# Redesigning an antibody against a stress-response barrel protein

The target is a stress-response A/B barrel domain-containing protein from Pseudohaliea rubra, possibly just one domain of it: MALLLARVRALADEVPGVVSIKAGDNITDRAQGYSHGIIVTLADREALRTYLEHPEHVALGSLLRVHCDVLALDFVDAGS

The starting binder is an antibody Fv: VH: EVQLVESGGGLVQPKGSLKLSCAASGFTFSDHSMNWVRQAPGKGLEWVARILIELLNYATYYADSVKDRFTISRDDSQSMLYLQMNNLKTEDTAMYYCVRLISKEESPSYGDFFLYWGQGTLVTVSA VL: DIQMTQSTSSLSASLGDRVTISCRASQDISFYLNWYQQKPDGTVKVLIYYTSHLYSGVPSRFSGSGSGTDYSLTISNLEQEDIATYFCQQVKGLPPTFGGGTKLEIK

Modelled complex:
Amino acid sequence: MALLLARVRALADEVPGVVSIKAGDNITDRAQGYSHGIIVTLADREALRTYLEHPEHVALGSLLRVHCDVLALDFVDAGS
Amino acid sequence: EVQLVESGGGLVQPKGSLKLSCAASGFTFSDHSMNWVRQAPGKGLEWVARILIELLNYATYYADSVKDRFTISRDDSQSMLYLQMNNLKTEDTAMYYCVRLISKEESPSYGDFFLYWGQGTLVTVSA
Amino acid sequence: DIQMTQSTSSLSASLGDRVTISCRASQDISFYLNWYQQKPDGTVKVLIYYTSHLYSGVPSRFSGSGSGTDYSLTISNLEQEDIATYFCQQVKGLPPTFGGGTKLEIK
Repeated sequence: MALLLARVRALADEVPGVVSIKAGDNITDRAQGYSHGIIVTLADREALRTYLEHPEHVALGSLLRVHCDVLALDFVDAGS
Repeated sequence: EVQLVESGGGLVQPKGSLKLSCAASGFTFSDHSMNWVRQAPGKGLEWVARILIELLNYATYYADSVKDRFTISRDDSQSMLYLQMNNLKTEDTAMYYCVRLISKEESPSYGDFFLYWGQGTLVTVSA
Repeated sequence: DIQMTQSTSSLSASLGDRVTISCRASQDISFYLNWYQQKPDGTVKVLIYYTSHLYSGVPSRFSGSGSGTDYSLTISNLEQEDIATYFCQQVKGLPPTFGGGTKLEIK
């Protein structure tokens, strides 16, 4: 799992428009059994499309789904 | 000081082969994706190939104009980047640059550009 | 592939002039545009990234602007060292493509 998260963080240097990628272990019991978290901050909606369609993201997502139950949420920050 | 030094250019006949090398120093080579960019005489710049880091399985990407003829590779233990060029054509005549992208450790959030360029090595393909 | 066009291939100006170099993309590139300088000796350096951000150490007489498909590089107070060819580059996606270049000469 640590290797998979390191691979996810490495995408920040490969995908245009990625502002940051943060990934780590869940540290509380509020996540309904989910053990890890990934937060990708993107500059705009075009960067989101580029990220989701990027070959390295697609490959990594396939690998994650083999090893993990994945829950994904994509949103625009409503408070700014 | 970051340095990128290309070598291996020369004169070659069409359908011939050449292998270019780039010696990297002044940074942790294994932490960075690496690229080749070329410039035909009197022409503009053309991106050629990219190779990613070991964490990303050394994934490779090629321009359509060179796909299936060129192979990018790297040796992290020697800090070397390579470009194997096969079945060369006259349109492959160019100065070939070894280039490295800026990383998040070096840049504000939106930076995606070639920060370091070598001096280039000239490849001439002619009969 | 996204094509980048620099309609002016060469430009001649006087020391102290303000010059503007244009770059057009074949589709919206959402500010993902860089400018590079290539000196006569072949040395290439980045000047500007993400349309308008000056890279560290680049003189403030360089500036960039634009949006959508239309972008420009402006050099104010032209100096002798600015003799070079200038390339735009889009980085919205692969392949990252360059304009044909604009060669700047000082008369």

The site follows a target helix from L3 to E14, then a loop from V15 to V18, and enters a strand at V19. It also includes loop residues A43 and D44 and the helical residues E46, A47, T50, P55 and E56. Acidic side chains are plentiful, interspersed with small nonpolar ones.

Every structure and outcome here is computed, with a model's assessment of the interface standing in for measured binding. Residues are numbered sequentially along each chain, with no antibody numbering scheme. Antibody residues carry a heavy-chain or light-chain label. Each mutant is made from the best design so far, the incumbent, and compared with it.

## 1. Heavy-chain K104→H and light-chain Y32→H

Heavy-chain K104, in CDR-H3, rests against target A12 and forms hydrogen bonds involving backbone atoms with D13 and V18. Light-chain Y32, in CDR-L1, covers target P16 and G17 and hydrogen-bonds to D44.

The mutant is far less likely to bind, by the model, and has no reliable placement on the target. Histidine is shorter than either residue and may miss their partners, but the blame cannot be divided.

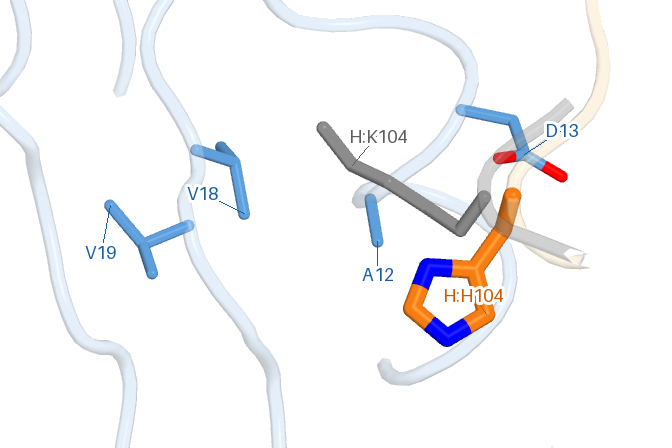
Heavy-chain K104→H laid onto the incumbent's pose near target A12, D13, V18 and V19, with the old side chain gray, the new one orange and target residues blue. Here and below, any dashes link polar atoms that lie close in one sampled model; the text goes by what most predictions agree on, which may be fewer bonds.

## 2. Light-chain K92→R

Light-chain K92, in CDR-L3, leans on target E46 and forms a salt bridge with it, close to the like charge of target R49.

Arginine is predicted to be tolerated, with no real gain, so the incumbent stays. It keeps the salt bridge and adds a hydrogen bond to target T50, but gives up the packing and remains near R49. These differences may cancel.

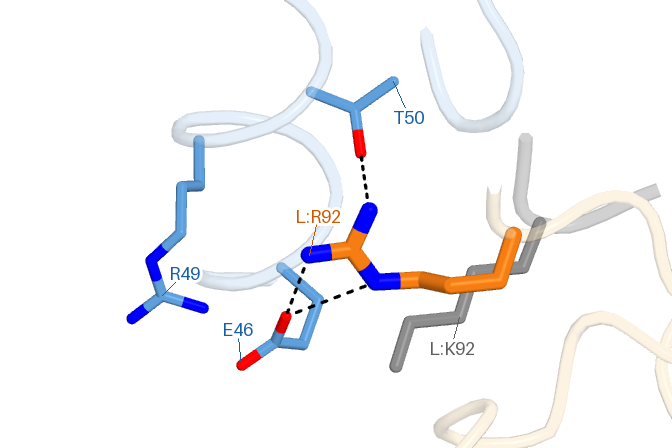
Light-chain K92→R with target E46, R49 and T50.

## 3. Heavy-chain L56→V and K104→T

Heavy-chain L56, in CDR-H2, lies against R7 and A10 of the target helix. Heavy-chain K104 meets target A12, D13 and V18.

Predicted binding is much weaker, and no dependable pose emerges. Both replacements are shorter and branch near the backbone, so either might withdraw from the target.

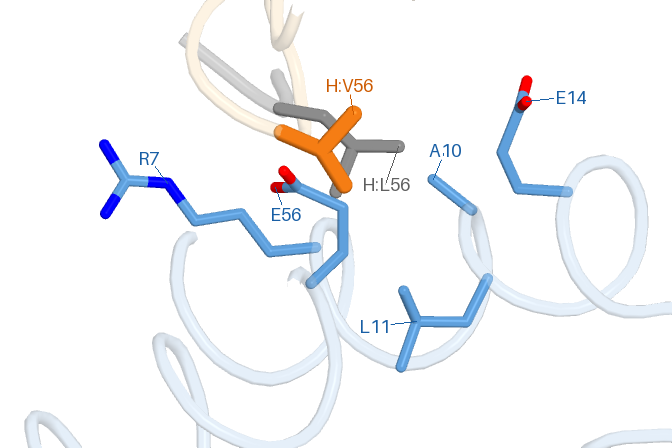
Heavy-chain L56→V overlaid on the incumbent's pose, with target R7, A10, L11, E14 and E56.

## 4. Heavy-chain Y110→P

Heavy-chain Y110, in CDR-H3, sits against target V19 and A43.

The calculation rates the mutant about level with the incumbent, which is retained. Proline preserves those contacts, nestles against target G17 and makes a backbone-to-backbone hydrogen bond with it, while heavy-chain Y61 loses its packing on target E56. A compact nonpolar ring appears sufficient here.

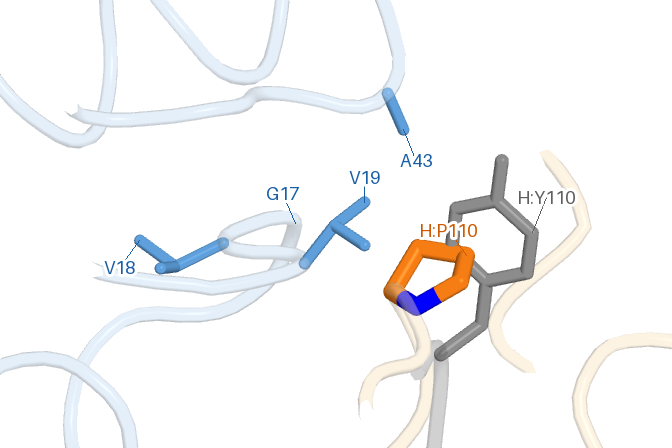
Heavy-chain Y110→P beside target G17, V18, V19 and A43.

## 5. Heavy-chain S33→Y and light-chain K92→H

Heavy-chain S33, in CDR-H1, hydrogen-bonds to target E14, and light-chain K92 pairs with target E46.

The combination is strongly disfavored by the calculation, which cannot settle on a complex. Tyrosine may crowd a space suited to serine, and the mostly neutral histidine would probably weaken the salt bridge. Either could be responsible.

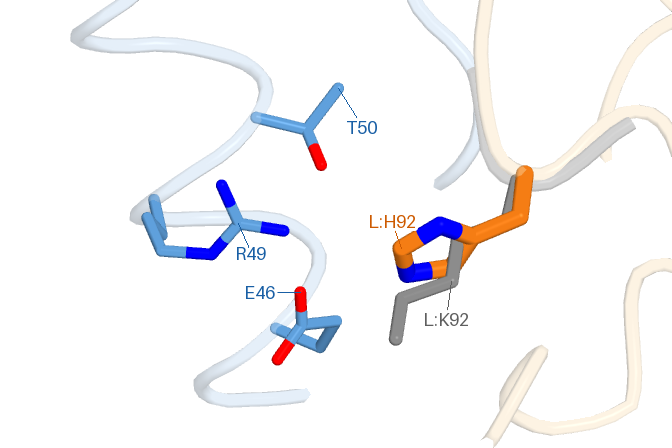
Light-chain K92→H superimposed on the incumbent's pose, with target E46, R49 and T50.

## 6. Heavy-chain L56→V

Heavy-chain L56, which touches target R7 and A10, now changes alone.

This mutant is far inferior by the score and lacks a trustworthy pose. Valine is still hydrophobic, so the likely problem is reach and shape against the helix. Since this change is enough to cause a large drop, mutant 3 says little about threonine at heavy-chain position 104.

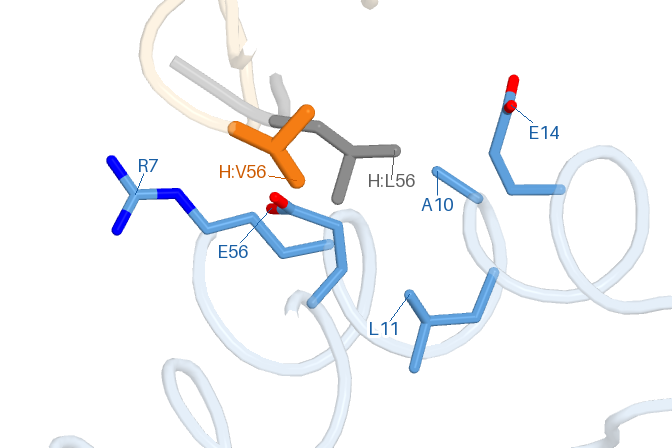
Heavy-chain L56→V placed on the incumbent's pose among target R7, A10, L11, E14 and E56.

## 7. Heavy-chain L55→F and L101→P

Heavy-chain L55, in CDR-H2, contacts target A6 and R7 and has a backbone hydrogen bond with R7. Heavy-chain L101, in CDR-H3, only grazes target D13.

Together the changes are predicted to be damaging, and the binder's position becomes uncertain. Phenylalanine could be too bulky against the helix, or proline could distort the base of CDR-H3.

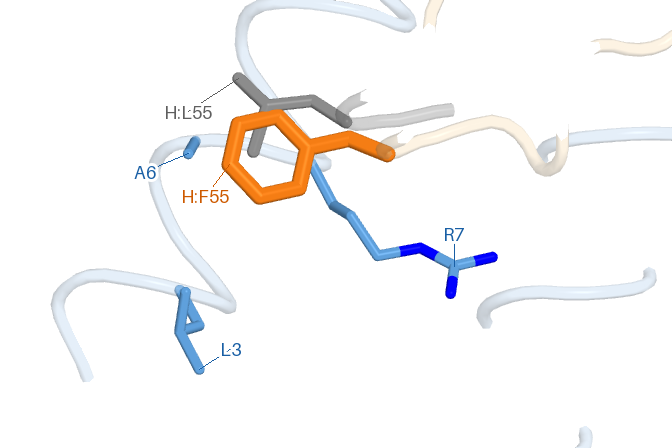
Heavy-chain L55→F with target L3, A6 and R7.

## 8. Heavy-chain L52→P and I53→L

Both residues belong to CDR-H2. Heavy-chain L52 rests on target E14 and E56, while its neighbor I53 brushes target A10.

Predicted binding is weaker, with no convincing pose. Proline removes a backbone hydrogen-bond donor and might reshape the loop that presents heavy-chain L55 and L56, although the milder isoleucine swap cannot be cleared.

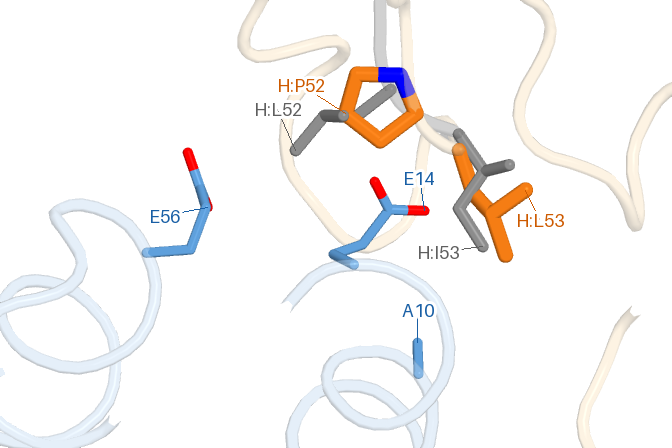
Heavy-chain L52→P and I53→L near target A10, E14 and E56.

## 9. Heavy-chain A59→Y and K104→L

Heavy-chain A59, in CDR-H2, makes only glancing contact with target E56. Heavy-chain K104 lies by target A12, D13 and V18.

By the model, the mutant is much less likely to bind, and its placement is unresolved. Leucine lacks the amine that can donate to a backbone carbonyl, and tyrosine adds considerable bulk. Every replacement of this lysine has come with another change, so its importance remains an inference.

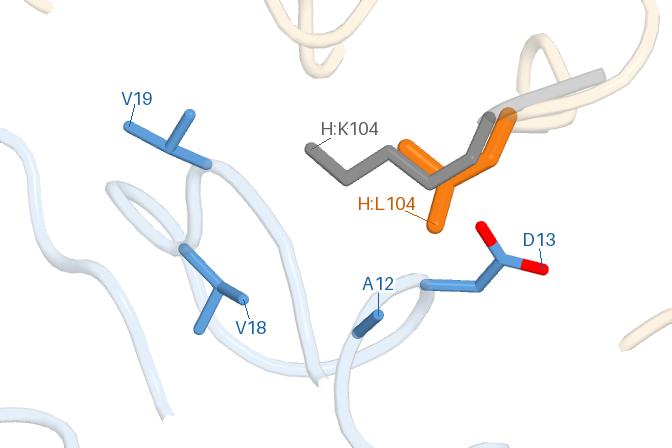
Heavy-chain K104→L laid over the incumbent's pose, with target A12, D13, V18 and V19.

## 10. Heavy-chain R50→Y

Heavy-chain R50, in CDR-H2, forms a salt bridge with target E14.

The change is predicted to be severely damaging and leaves no credible pose. Tyrosine cannot balance the glutamate's charge, which is a plausible cause, though its ring may also fit poorly.

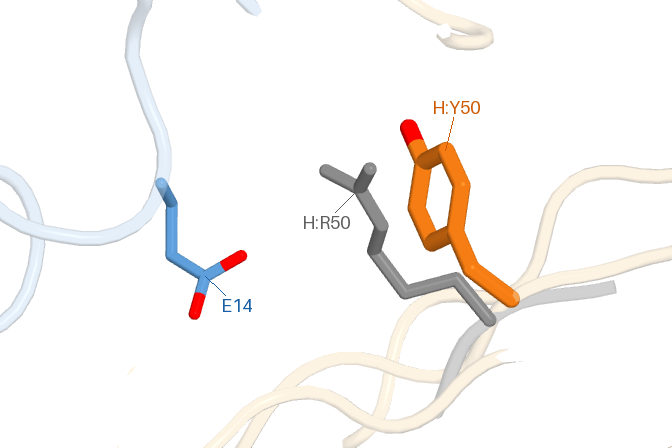
Heavy-chain R50→Y overlaid on the incumbent's pose beside target E14.

## 11. Heavy-chain F113→Y

Heavy-chain F113, in CDR-H3, has no persistent contact with the target.

Predicted binding is essentially unchanged, and the incumbent holds. Tyrosine also stays clear of the target, so its hydroxyl presumably has little to offer. Heavy-chain K104 picks up contact with target V19 without evident benefit.

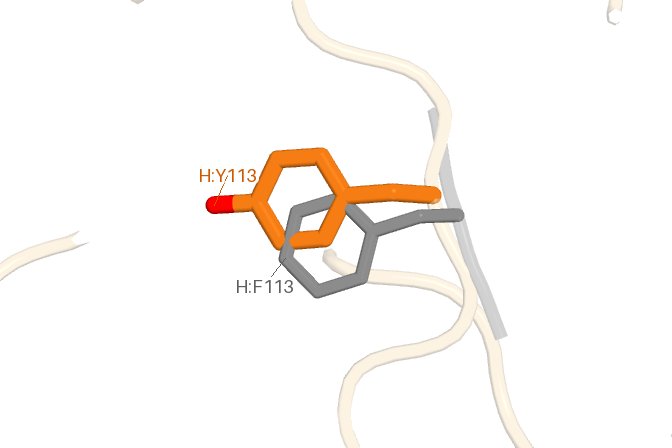
Heavy-chain F113→Y, with no target residue close enough to be drawn.

## 12. Heavy-chain S33→T and L56→A

Heavy-chain S33 hydrogen-bonds to target E14, and heavy-chain L56 covers target R7 and A10.

The calculation heavily disfavors this pair and finds no reliable arrangement. Alanine is even shorter than the valine of mutant 6, making lost helix packing a reasonable suspect. Threonine keeps a hydroxyl, but its own effect is unknown.

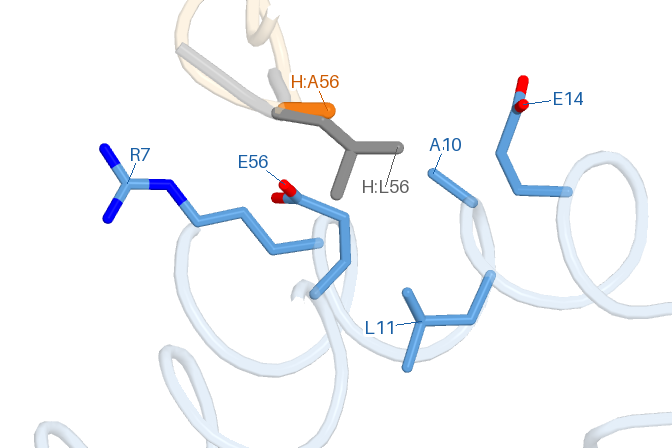
Heavy-chain L56→A superimposed on the incumbent's pose, with target R7, A10, L11, E14 and E56.

## 13. Heavy-chain S33→N and A59→S

Heavy-chain S33 bonds to target E14, whereas heavy-chain A59 scarcely reaches target E56.

The mutant is superior by the score and becomes the incumbent, carrying both changes. Heavy-chain N33 maintains the hydrogen bond to E14, and heavy-chain S59 makes a new one to E56. Elsewhere, heavy-chain L55 gains packing with target A10 and heavy-chain K104 with V19, while heavy-chain L56 loses it with R7. A small donor facing a carboxylate is an attractive explanation, but neither change is tested alone.

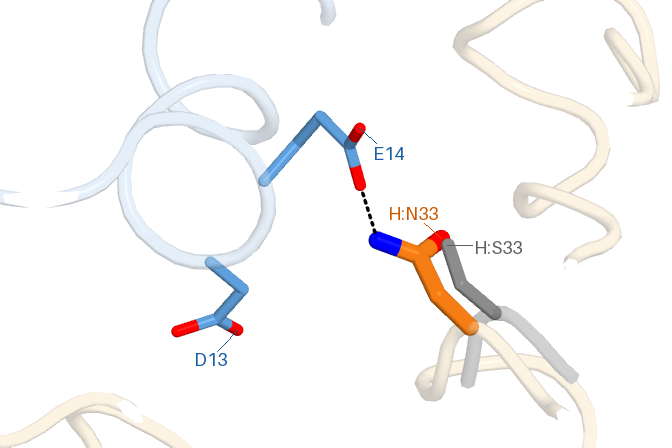
Heavy-chain S33→N next to target D13 and E14.

## 14. Heavy-chain S103→R

Heavy-chain S103, in CDR-H3, is only just in contact with target D13.

Arginine is disfavored by the calculation, and the pose becomes doubtful. Despite the nearby acids, there may be too little room for so long a side chain.

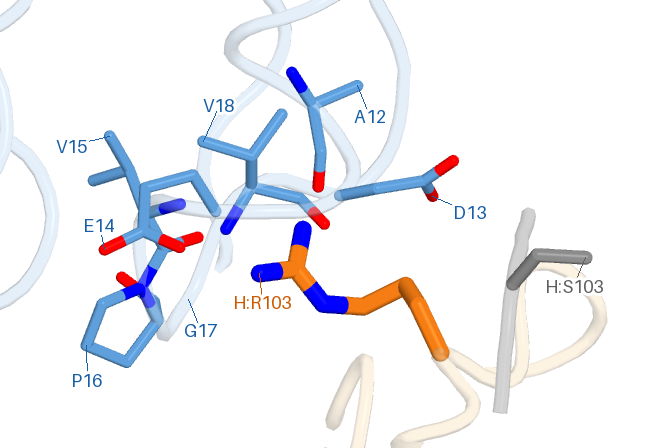
Heavy-chain S103→R placed on the incumbent's pose along target A12 through V18.

## 15. Heavy-chain N33→S and light-chain Y32→P

Heavy-chain N33, which hydrogen-bonds to target E14, returns to serine. In the incumbent, light-chain Y32 lies against target G17 and E46 and hydrogen-bonds to D44.

Predicted binding is stronger, and this mutant takes over with both changes. The restored serine still bonds to E14. Light-chain P32 gives up the tyrosine's contacts and settles on target P16, while light-chain F31 meets target D44. Heavy-chain Y110 gains a backbone-to-backbone hydrogen bond with target G17, and heavy-chain Y61 gains packing with P55.

Some packing is lost: heavy-chain L52 with target E14, heavy-chain L55 with A10, and light-chain S30 with E46. The smaller ring may let the target loop seat better, but the reversion could also contribute.

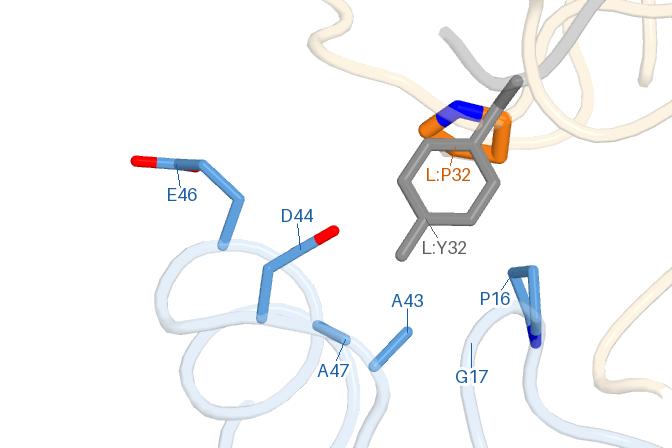
Light-chain Y32→P with target P16, G17, A43, D44, E46 and A47.

## 16. Heavy-chain D112→N

Heavy-chain D112, in CDR-H3, rests against target P16.

The change is predicted to be highly advantageous and passes into the new incumbent. Asparagine keeps the P16 contact and hydrogen-bonds to the backbone of target E14. Heavy-chain Y110 gains packing with target V18, although heavy-chain K104 loses a hydrogen bond to the target A12 backbone.

The shape barely alters, so the gain probably comes from chemistry. A negative charge near target D13 and E14 gives way to a neutral amide, which can donate to an exposed carbonyl at the helix's end.

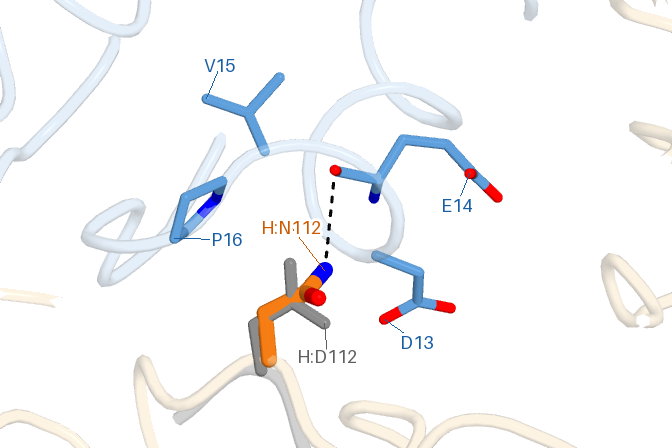
Heavy-chain D112→N beside target D13, E14, V15 and P16.

## 17. Heavy-chain L56→R and Y110→S

Heavy-chain L56 touches target R7 and A10. Heavy-chain Y110 now spans target G17, V18, V19 and A43, with a backbone hydrogen bond to G17.

The mutant is greatly inferior by the score, has no dependable pose and is set aside. Arginine would bring like charge toward target R7, and serine lacks the nonpolar surface that both tyrosine and proline provide. Either loss of fit could explain the result.

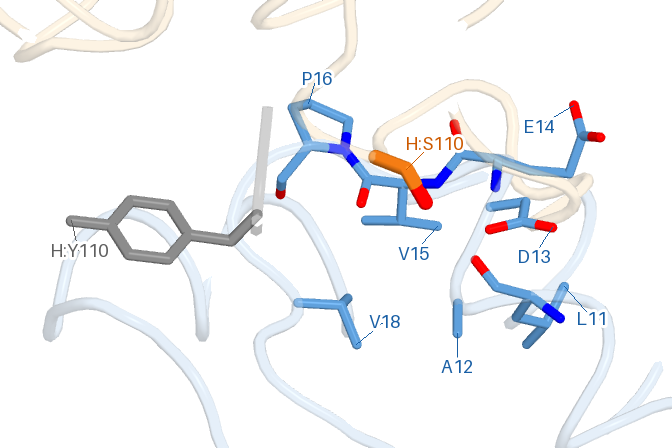
Heavy-chain Y110→S laid onto the incumbent's pose near target L11 through P16 and V18.

## What this target wants

Mutant 16 is the best design overall. It differs from the start by heavy-chain A59→S and D112→N and light-chain Y32→P. Its predicted binding is much stronger than the start's, with moderate confidence in the modelled interface.

Its sequence is: VH: EVQLVESGGGLVQPKGSLKLSCAASGFTFSDHSMNWVRQAPGKGLEWVARILIELLNYSTYYADSVKDRFTISRDDSQSMLYLQMNNLKTEDTAMYYCVRLISKEESPSYGNFFLYWGQGTLVTVSA VL: DIQMTQSTSSLSASLGDRVTISCRASQDISFPLNWYQQKPDGTVKVLIYYTSHLYSGVPSRFSGSGSGTDYSLTISNLEQEDIATYFCQQVKGLPPTFGGGTKLEIK

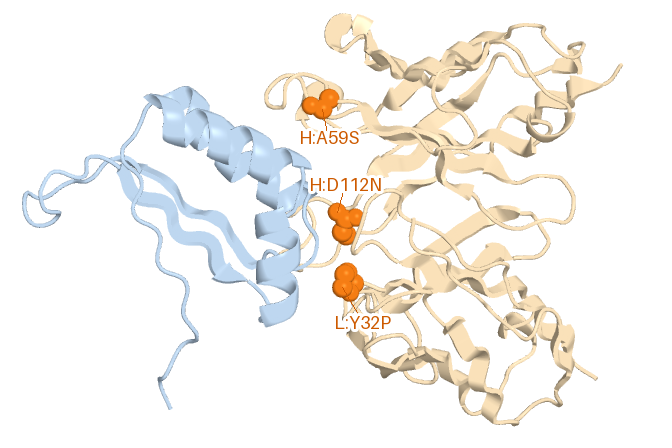
The final complex, with the target pale blue, the binder pale orange and side chains that differ from the start as orange spheres.

Along the target helix, the predictions favor leucine at heavy-chain 56 against R7 and A10, supported by heavy-chain L55 against A6 and R7. Near the target's acids they favor small neutral donors: heavy-chain S33 for E14, heavy-chain S59 for E56 and, most clearly, heavy-chain N112 for the E14 backbone. Heavy-chain L52 and framework Y61 complete the contact with E56. Heavy-chain R50 also seems worth keeping, although its salt bridge is not among the final contacts.

From target A12 to V19, the preferred design pairs backbone hydrogen bonding by heavy-chain K104 with a ring at heavy-chain 110, where proline did as well as tyrosine in the starting design. Light-chain P32 and V91 offer compact nonpolar surfaces to target P16, and light-chain F31 and Y50 attend to D44. Light-chain K92 ends up bonded to target T50, and arginine was tolerated there earlier.

The predictions argue against shortening heavy-chain L56, putting tyrosine at heavy-chain 50 or arginine at heavy-chain 103, and leaving an acid at heavy-chain 112. More tentatively, since these come from paired changes, they discourage replacing heavy-chain K104, placing aromatic bulk at heavy-chain 33, 55 or 59, and putting proline at heavy-chain 52 or 101.